Engineer: The target is a peptidase M24 domain-containing protein from Bilateria: MQVLKPSCLYRRRGTNTDSGKTTREAAFEGISQFQVDNSILHDEIAECRVTKTEAELEVLRFASRVSAAAHKAVMRKIRPGMKEYQLEAIFQHHSYYHGGCRHQAYTNICGSGCNAAVLHYGHAGAPNARTVGDGDICLFDMGAEYYCYTSDITCSFPANGKFTEDQKAIYNAVLSASRAVMAAVRPGVSWVEMHRVSYRAMLEKLKEANIVQGDIDEMMKVTLGAVFQPHGLGHLLGLDVHDVGGYLEGNPGRPQEAGFRSLRTARILEENMVLTIEPGCYFIDHLLDQALANPEQARFLVPEAIARFRGFGGVRIEDDIVVTANGMEDLTGGSIPRTVEAIEQHMAEGQREEEMFIPQLHAQEKLGH

The starting minibinder is: DRREIRRVIRRNRLPLAFFLKPLNPDVQILAIPFEEDGRKRAILIIIDPDGNVFVFEDGRARRIR

Predicted starting complex, target first:
Amino acid sequence: MQVLKPSCLYRRRGTNTDSGKTTREAAFEGISQFQVDNSILHDEIAECRVTKTEAELEVLRFASRVSAAAHKAVMRKIRPGMKEYQLEAIFQHHSYYHGGCRHQAYTNICGSGCNAAVLHYGHAGAPNARTVGDGDICLFDMGAEYYCYTSDITCSFPANGKFTEDQKAIYNAVLSASRAVMAAVRPGVSWVEMHRVSYRAMLEKLKEANIVQGDIDEMMKVTLGAVFQPHGLGHLLGLDVHDVGGYLEGNPGRPQEAGFRSLRTARILEENMVLTIEPGCYFIDHLLDQALANPEQARFLVPEAIARFRGFGGVRIEDDIVVTANGMEDLTGGSIPRTVEAIEQHMAEGQREEEMFIPQLHAQEKLGH
Amino acid sequence: DRREIRRVIRRNRLPLAFFLKPLNPDVQILAIPFEEDGRKRAILIIIDPDGNVFVFEDGRARRIR
């Protein structure tokens, strides 16, 4: 310190908006000899984290691809009658054994049936404890951590490996939203606008399925999409799963419109930003009831279809992406089966494999006599 | 100033990863811009919760305590 004779010393001071924790300010003997600035370093660190270096991208790609492989293993091994926590155990074992990912980036979500509509399922107050039912939709949101870098991936699929027609309709609505956003993402686009792209694509498919009715542009004016997806399109991803820098000064502020307020960023996208794209469609009774009681929204709902979809659960499709010079890159390299047909084929292959092993496993279980 | 601070952070992103996570608020961080041979440069000083001191400069890191 004394050898450099600087005119100013920049000290990190700030509060993380996600955790609420404040930083410990540096203190050492002799600091009073310097002019100290506490106002910029915290935000400069956050801004540097928003755009990733190539080395960081390689670590993020690895974490995402390990998580993708672990999700595929879960799809192959799931059977009706299993407990939801057994599926997160498979994910954790696979990601650690094959990828060296000792830690999970966040608490695993393994929602089956009606629990697929519980957005923050899997924590101590709502643990992954339900017995997976035949015919249930599953929504599994799990991501491994590698070298302090996170992944955030959701797969939705039928527990028995065969989509019903209603499950196909909702799944394809969410897949359409995901693909519409992926096609539109590039440097210079607004993340708020991408959220609108997602809602529009989803509503178009819900209209084709006769779940909603009327003019899509008018549905957008009353934020009908928020009835089915009350959370944001996605967030920054990096060292933290909900990465920092989404609302740094000098960037667009948090939108106040319902359905948009939950976005963790409103930034204009830049090359080397890493984000999740996680559209969803959920049938949450209190949101459906509120929409049916609101004349501005109710006129766009088909009441008989809404009644049929109560208790459905929900679908989320989540991928991790990096903004490239001309578009985006899926950090899993497209390795996850995402179409109805690809998912059914992948799960059917896993079901055939298990049949070859079941007799030996049951014999070993008799050792406890 | 800001540019040099950003540069030293970016050049050391992987070594800094553990110290830069917001879940580690007990880490103390300082940035020190200076001029050397007419060129603007910066260093980062990191003090971990155990009192170990690390210096990061131009993609190089060294522990000094």
């Amino acid at each position: 310190m004394q050898v450099l004779k600087p005119s100013c010393l920049y000290r990190r001071r700030g509060t993380n908006t996600d955790s609420g924790k404040t930083t410990r300010e540096a203190a050492f003997e002799g600091i009073s000899q310097f002019q100290v600035d506490n106002s910029i370093l915290h935000d400069e660190i956050a801004e540097c984290r928003v755009t990733k270096t190539e080395a960081e991208l390689e670590v993020l790609r690895f974490a995402s691809r390990v998580s993708a492989a672990a999700h595929k293993a879960v799809m192959r091994k799931i059977r009706p009658g299993m407990k939801e926590y057994q599926l997160e155990a498979i994910f954790q074992h696979h990601s650690y054994y094959h990828g060296g990912c000792r830690h999970q980036a966040y608490t695993n979500i393994c929602g089956s049936g009606c629990n697929a509509a519980v957005l923050h399922y899997g924590h101590a107050g709502a643990p992954n404890a339900r017995t997976v039912g035949d015919g249930d939709i599953c929504l599994f949101d799990m991501g491994a951590e590698y070298y302090c870098y996170t992944s955030d991936i959701t797969c939705s699929f039928p527990a028995n490996g065969k989509f019903t027609e209603d499950q196909k309709a909702i799944y394809n609505a969410v897949l359409s939203a995901s693909r519409a956003v992926m096609a539109a993402v590039r440097p210079g686009v607004s993340w708020v606008e991408m959220h609108r792209v997602s809602y529009r694509a989803m509503l178009e498919k819900l209209k084709e399925a006769n779940i909603v009715q009327g003019d899509i542009d008018e549905m957008m004016k009353v934020t009908l999409g928020a009835v089915f997806q009350p959370h944001g399109l996605g967030h920054l991803l990096g060292l933290d799963v909900h990465d920092v820098g989404g609302y740094l000064e000098g960037n667009p502020g948090r939108p106040q419109e319902a359905g948009f307020r939950s976005l963790r960023t409103a930034r204009i996208l830049e090359e080397n930003m890493v984000l999740t794209i996680e559209p969803g469609c959920y049938f949450i009774d209190h949101l459906l009831d509120q929409a049916l009681a609101n004349p501005e929204q109710a006129r766009f709902l088909v009441p008989e279809a809404i009644a049929r979809f109560r208790g459905f659960g929900g679908v989320r499709i989540e991928d991790d992406i990096v903004v490239t010079a001309n578009g985006m890159e899926d950090l899993t390299g497209g390795s996850i089966p995402r179409t109805v047909e690809a998912i059914e084929q992948h799960m059917a292959e896993g079901q055939r494999e298990e049949e070859m092993f079941i007799p030996q496993l049951h014999a070993q279980e008799k050792l406890g006599h | 100033d800001r540019r040099e601070i950003r540069r030293v952070i970016r050049r050391n992103r992987l070594p800094l990863a553990f110290f830069l996570k917001p879940l580690n608020p007990d880490v103390q961080i300082l940035a020190i811009p200076f001029e050397e041979d007419g060129r603007k440069r910066a260093i980062l000083i990191i003090i971990d919760p155990d009192g170990n001191v690390f210096v990061f400069e131009d993609g190089r890191a060294r522990r000094i305590r």

Analyst: All structures and binding effects here come from computational predictions, not measurements.

Engineer: What does L23F/I43V do in the first trial?

Analyst: It is predicted to leave the complex about as stable as before, so the starting design remains the baseline. In the binder's helix, L23 only grazes target D240, whereas phenylalanine reaches target N16, T23 and H42 and hydrogen-bonds to D240 through its backbone. In the second strand, valine loses I43's contact with target L4. The effects might cancel, or both might be small.

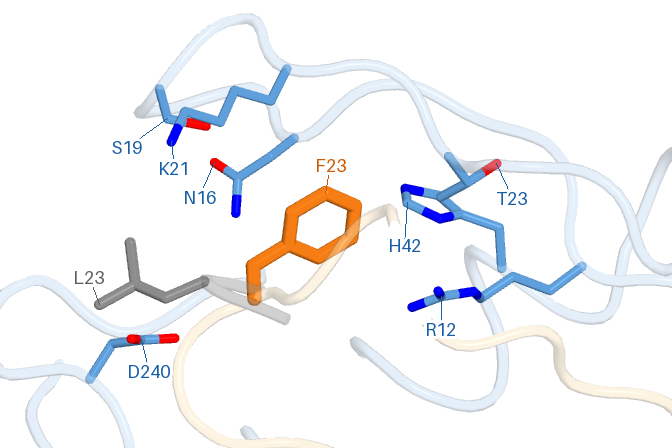
L23F near target N16, T23, H42 and D240, with the old side chain gray, the new one orange and target residues blue. Throughout, dashed lines are the polar contacts of just the one model drawn; only those that persist from model to model count as bonds in the text.

Engineer: How about K21M/I29E?

Analyst: That pair is predicted to destabilize the complex greatly, and no reliable binding arrangement emerges. Binder K21 has a salt bridge to target E145, which methionine cannot make. Binder I29, in the first strand, rests against target R12 and I45, where glutamate would put a charge beside a hydrophobic side chain. Either substitution could be responsible.

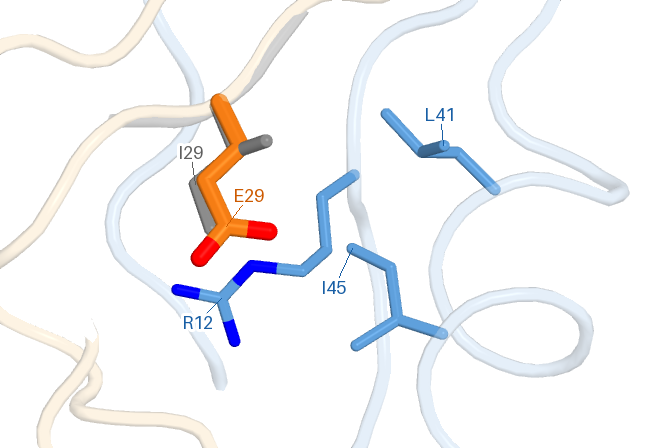
I29E with target R12, L41 and I45.

Engineer: And Q28I/I29R, both in that strand?

Analyst: They are predicted to destabilize the complex, again leaving the binder's placement uncertain. Binder Q28 lies along target R24, E25 and A26 and hydrogen-bonds to the backbone of A27, which an isoleucine side chain cannot do. Both charged replacements for I29 accompany a loss, suggesting a hydrophobic preference, though neither appears alone.

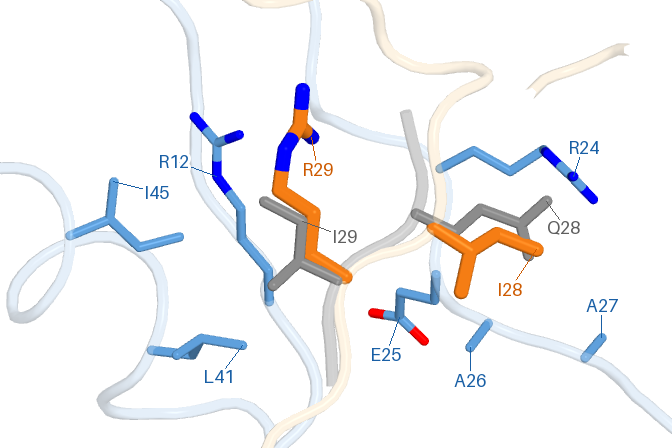
Q28I/I29R with target R12, R24 through A27, and I45.

Engineer: What happens with L23F by itself?

Analyst: Predicted stability is essentially unchanged. The ring again meets target N16, T23 and H42, while binder L20 and K21 lose hydrogen bonds to target R49 and C148. Covering more surface does not necessarily improve a design.

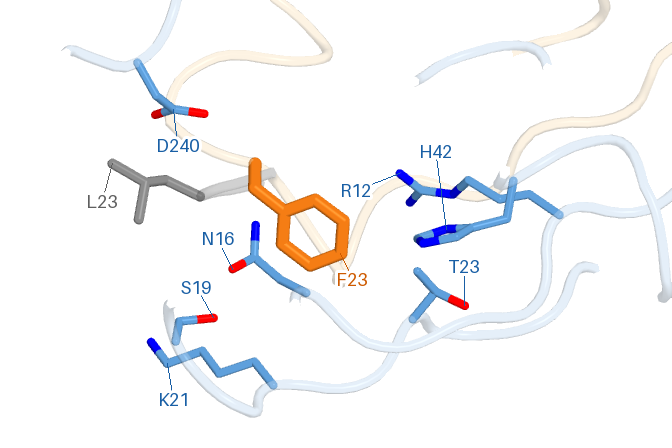
L23F with target N16, T23, H42 and D240.

Engineer: What about R13M, in the helix?

Analyst: It is predicted to stabilize the complex and becomes the baseline. Arginine makes a salt bridge with target E56 and a hydrogen bond to the backbone of C48. Methionine gives these up but nestles against target C48, R49 and E56, and binder R10 gains contact with target T53. A flexible, uncharged chain may fit better here because it avoids placing a positive charge beside target R49.

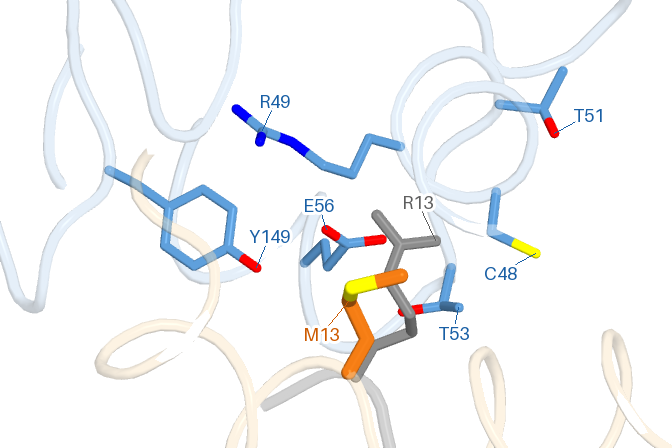
R13M among target C48, R49, T53 and E56.

Engineer: How does L23F fare on that baseline?

Analyst: The complex is predicted to be neither more nor less stable, so the baseline stays. Leucine has no consistent contact here, and phenylalanine touches target N16, K21, T23 and H42. Meanwhile, binder P22 and F34 lose contact with target D240 and L4, possibly offsetting that gain.

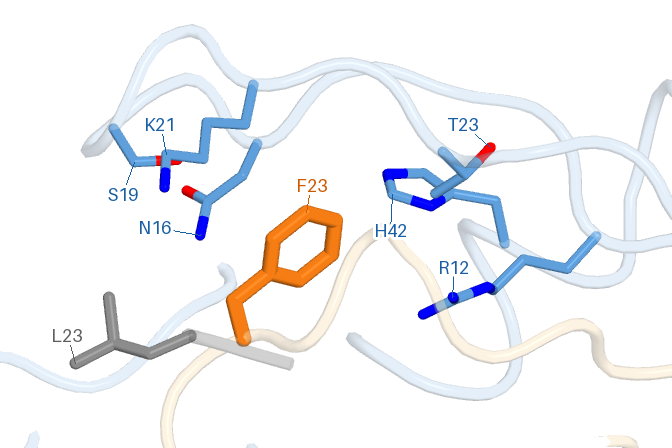
L23F with target N16, K21, T23 and H42.

Engineer: And L23F/I43R?

Analyst: Together they are predicted to stabilize the complex, and both enter the baseline. Binder F23 keeps the contacts just described, adds target V244 and hydrogen-bonds through its backbone to D240. Since L23F alone is neutral, I43R seems to make the difference, at least alongside F23. Yet neither isoleucine nor arginine at 43 steadily touches the target, so its contacts don't explain the gain.

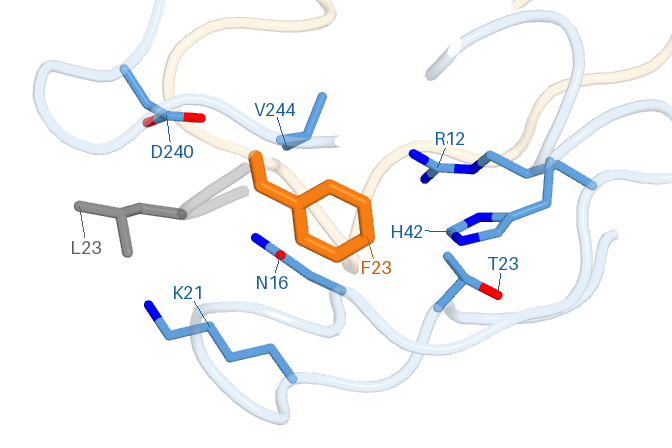
L23F with target N16, T23, H42, D240 and V244, the old binder laid onto the new pose.

Engineer: What does I9K do in the helix?

Analyst: It is predicted to destabilize the complex severely, with no dependable pose. Binder I9 sits against E44, I45 and C48 on a target helix. Although lysine might seem a match for E44, the likelier need is a hydrophobic side chain covering I45 and C48, where burying a charge would be costly.

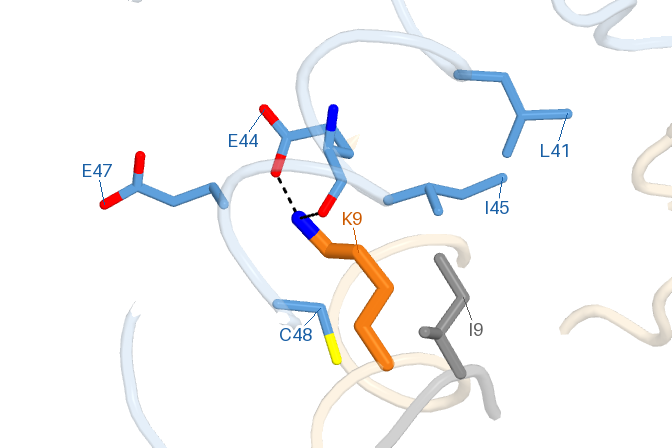
I9K with target E44, I45 and C48.

Engineer: What about R6P, a turn earlier?

Analyst: Little change in stability is predicted, and the baseline keeps R6. Arginine forms a salt bridge with target E44 and touches C48, while proline only brushes them. Binder R2 loses its salt bridge to E44 too, so these charge pairs appear dispensable. Proline may be tolerated because it sits near the start of the helix.

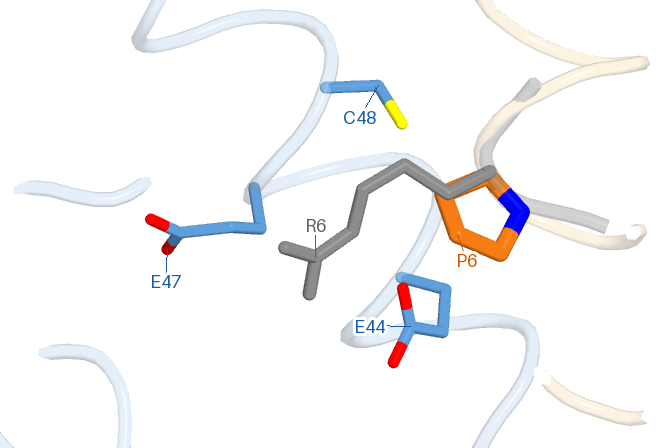
R6P with target E44, E47 and C48.

Engineer: And N24D, in the loop after the helix?

Analyst: Predicted stability holds roughly level, so N24 stays. Its backbone hydrogen bond to target R12 fades to a marginal contact with aspartate, and binder F23 loses its bond to target D240. Binder D26 gains a salt bridge with target R24, which may compensate.

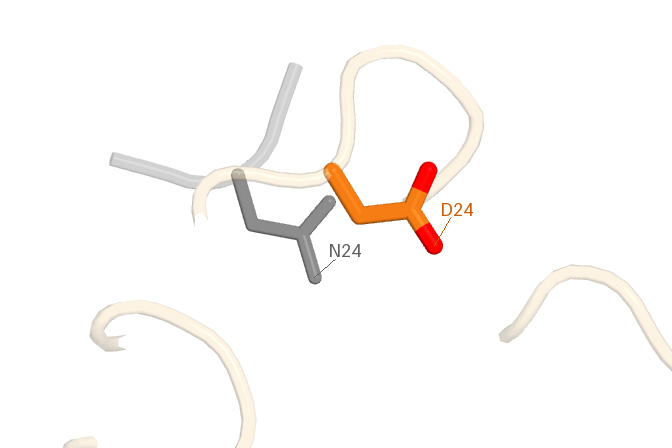
N24D, with no target residue close enough to be drawn.

Engineer: How does L14V turn out?

Analyst: This substitution is predicted to destabilize the complex. From the binder's helix, L14 reaches target A55, E56, Y147 and Y149. Valine loses Y149 and the backbone hydrogen bond to Y147. It is probably too short to fill the site, and its branching near the backbone is less suited to a helix.

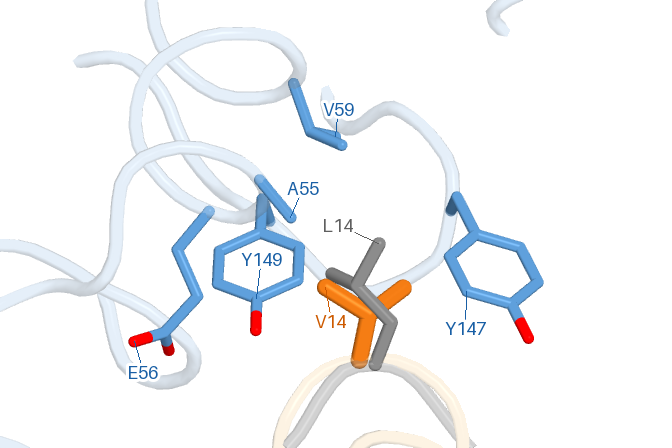
L14V among target A55, E56, Y147 and Y149.

Engineer: What about P25G, in the loop?

Analyst: Glycine is predicted to stabilize the complex and joins the baseline. It gives up proline's contacts with target K21 and T23 but preserves the backbone-to-backbone hydrogen bond with target R24. Binder Q28 gains contact with target E25, while L20 loses target I45 and R49. A freer loop may let the following strand settle better, though the contacts alone don't establish that.

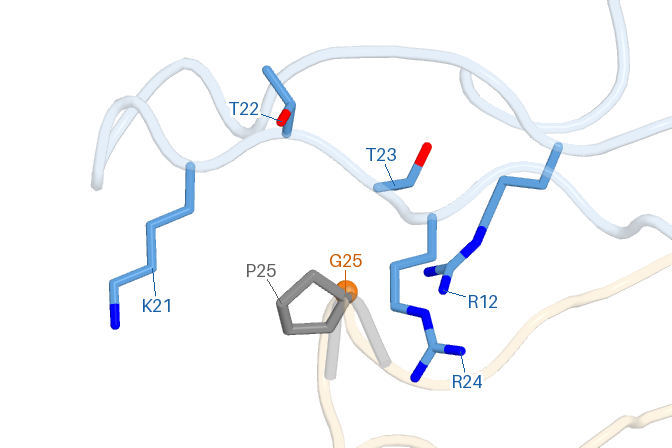
P25G with target K21, T23 and R24.

Engineer: What comes of L20N/R43V?

Analyst: The pair is predicted to destabilize the complex sharply. Binder L20, in the helix, leans against target L239, whereas polar asparagine only skims target R12. Position 43 has no steady contact either way. Losing the leucine pairing is a plausible cause, but the arginine from an earlier gain goes too, so the blame cannot be assigned.

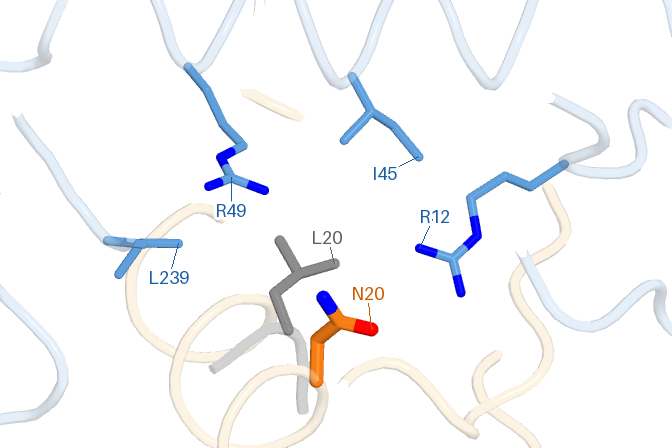
L20N with target R12, I45, R49 and L239.

Engineer: And R10P?

Analyst: It is predicted to destabilize the complex substantially. Binder R10 lies against target C48 and T53 and hydrogen-bonds to both the side chain and backbone of T51. Proline keeps no steady contact, and binder L14 loses target E56. Deeper in the helix than position 6, proline may also distort the backbone, so the cost need not come solely from losing arginine.

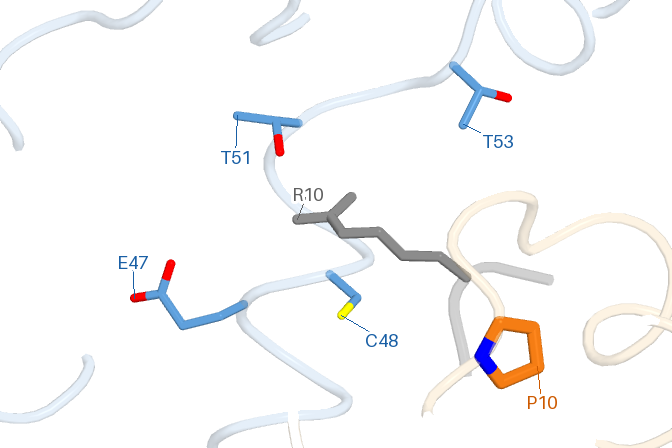
R10P with target C48, T51 and T53.

Engineer: What does P49Y do, in a later binder loop?

Analyst: It is predicted to destabilize the complex, so the baseline stands. Proline hardly reaches target R24, while tyrosine rests against it. That added contact doesn't explain the loss, but proline may help hold the binder's loop in shape.

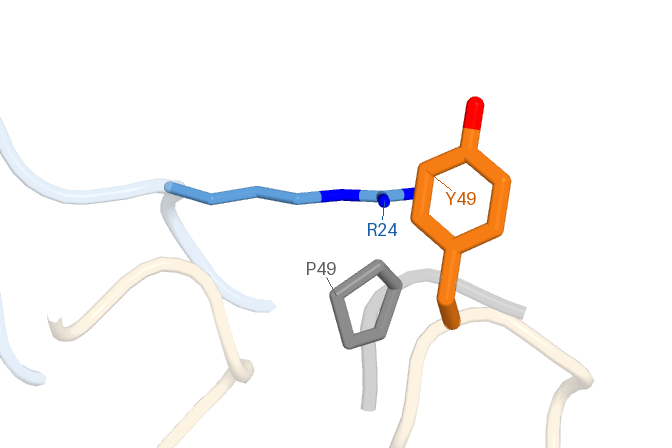
P49Y beside target R24.

Engineer: Which design is best overall?

Analyst: The one carrying R13M/L23F/P25G/I43R. Its modelled interface is confident, and it is predicted to form a far more stable complex than the starting design.

Its sequence is: DRREIRRVIRRNMLPLAFFLKPFNGDVQILAIPFEEDGRKRARLIIIDPDGNVFVFEDGRARRIR

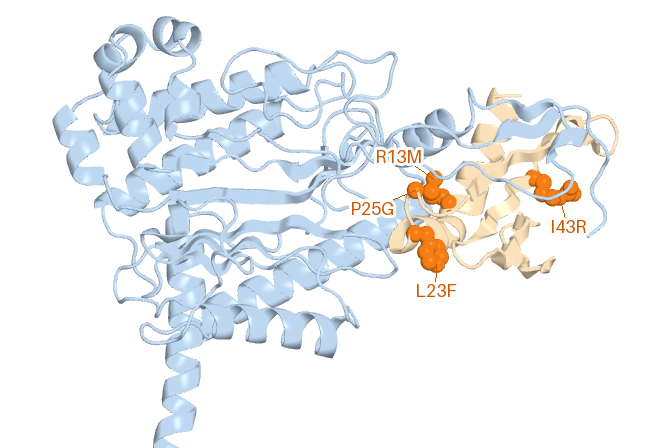
The whole final complex, with the target pale blue, the binder pale orange and side chains that differ from the start as orange spheres.

Engineer: What does this target want from a binder?

Analyst: The predictions favor a helix and a strand working together. On the binder's helix, they favor hydrophobic I9 against target I45 and C48, uncharged M13 beside target R49, and leucine's reach at 14 toward target Y149. R10 supplies hydrogen bonds to target T51. Binder L20 against target L239 and binder K21 paired with target E145 look worth keeping, though the evidence comes from double substitutions.

In the strand, binder I29 and A31 make backbone hydrogen bonds with target R12 and Y10, and polar Q28 followed by hydrophobic I29 appears suitable. Glycine is favored at 25 in the preceding loop, as is arginine at 43 alongside F23. Binder positions 6 and 24 tolerate the replacements tried.

The predictions argue against lysine at 9, proline at 10, valine at 14, tyrosine at 49 and, less certainly, charge at 29. Added contacts alone are a poor guide to predicted stability.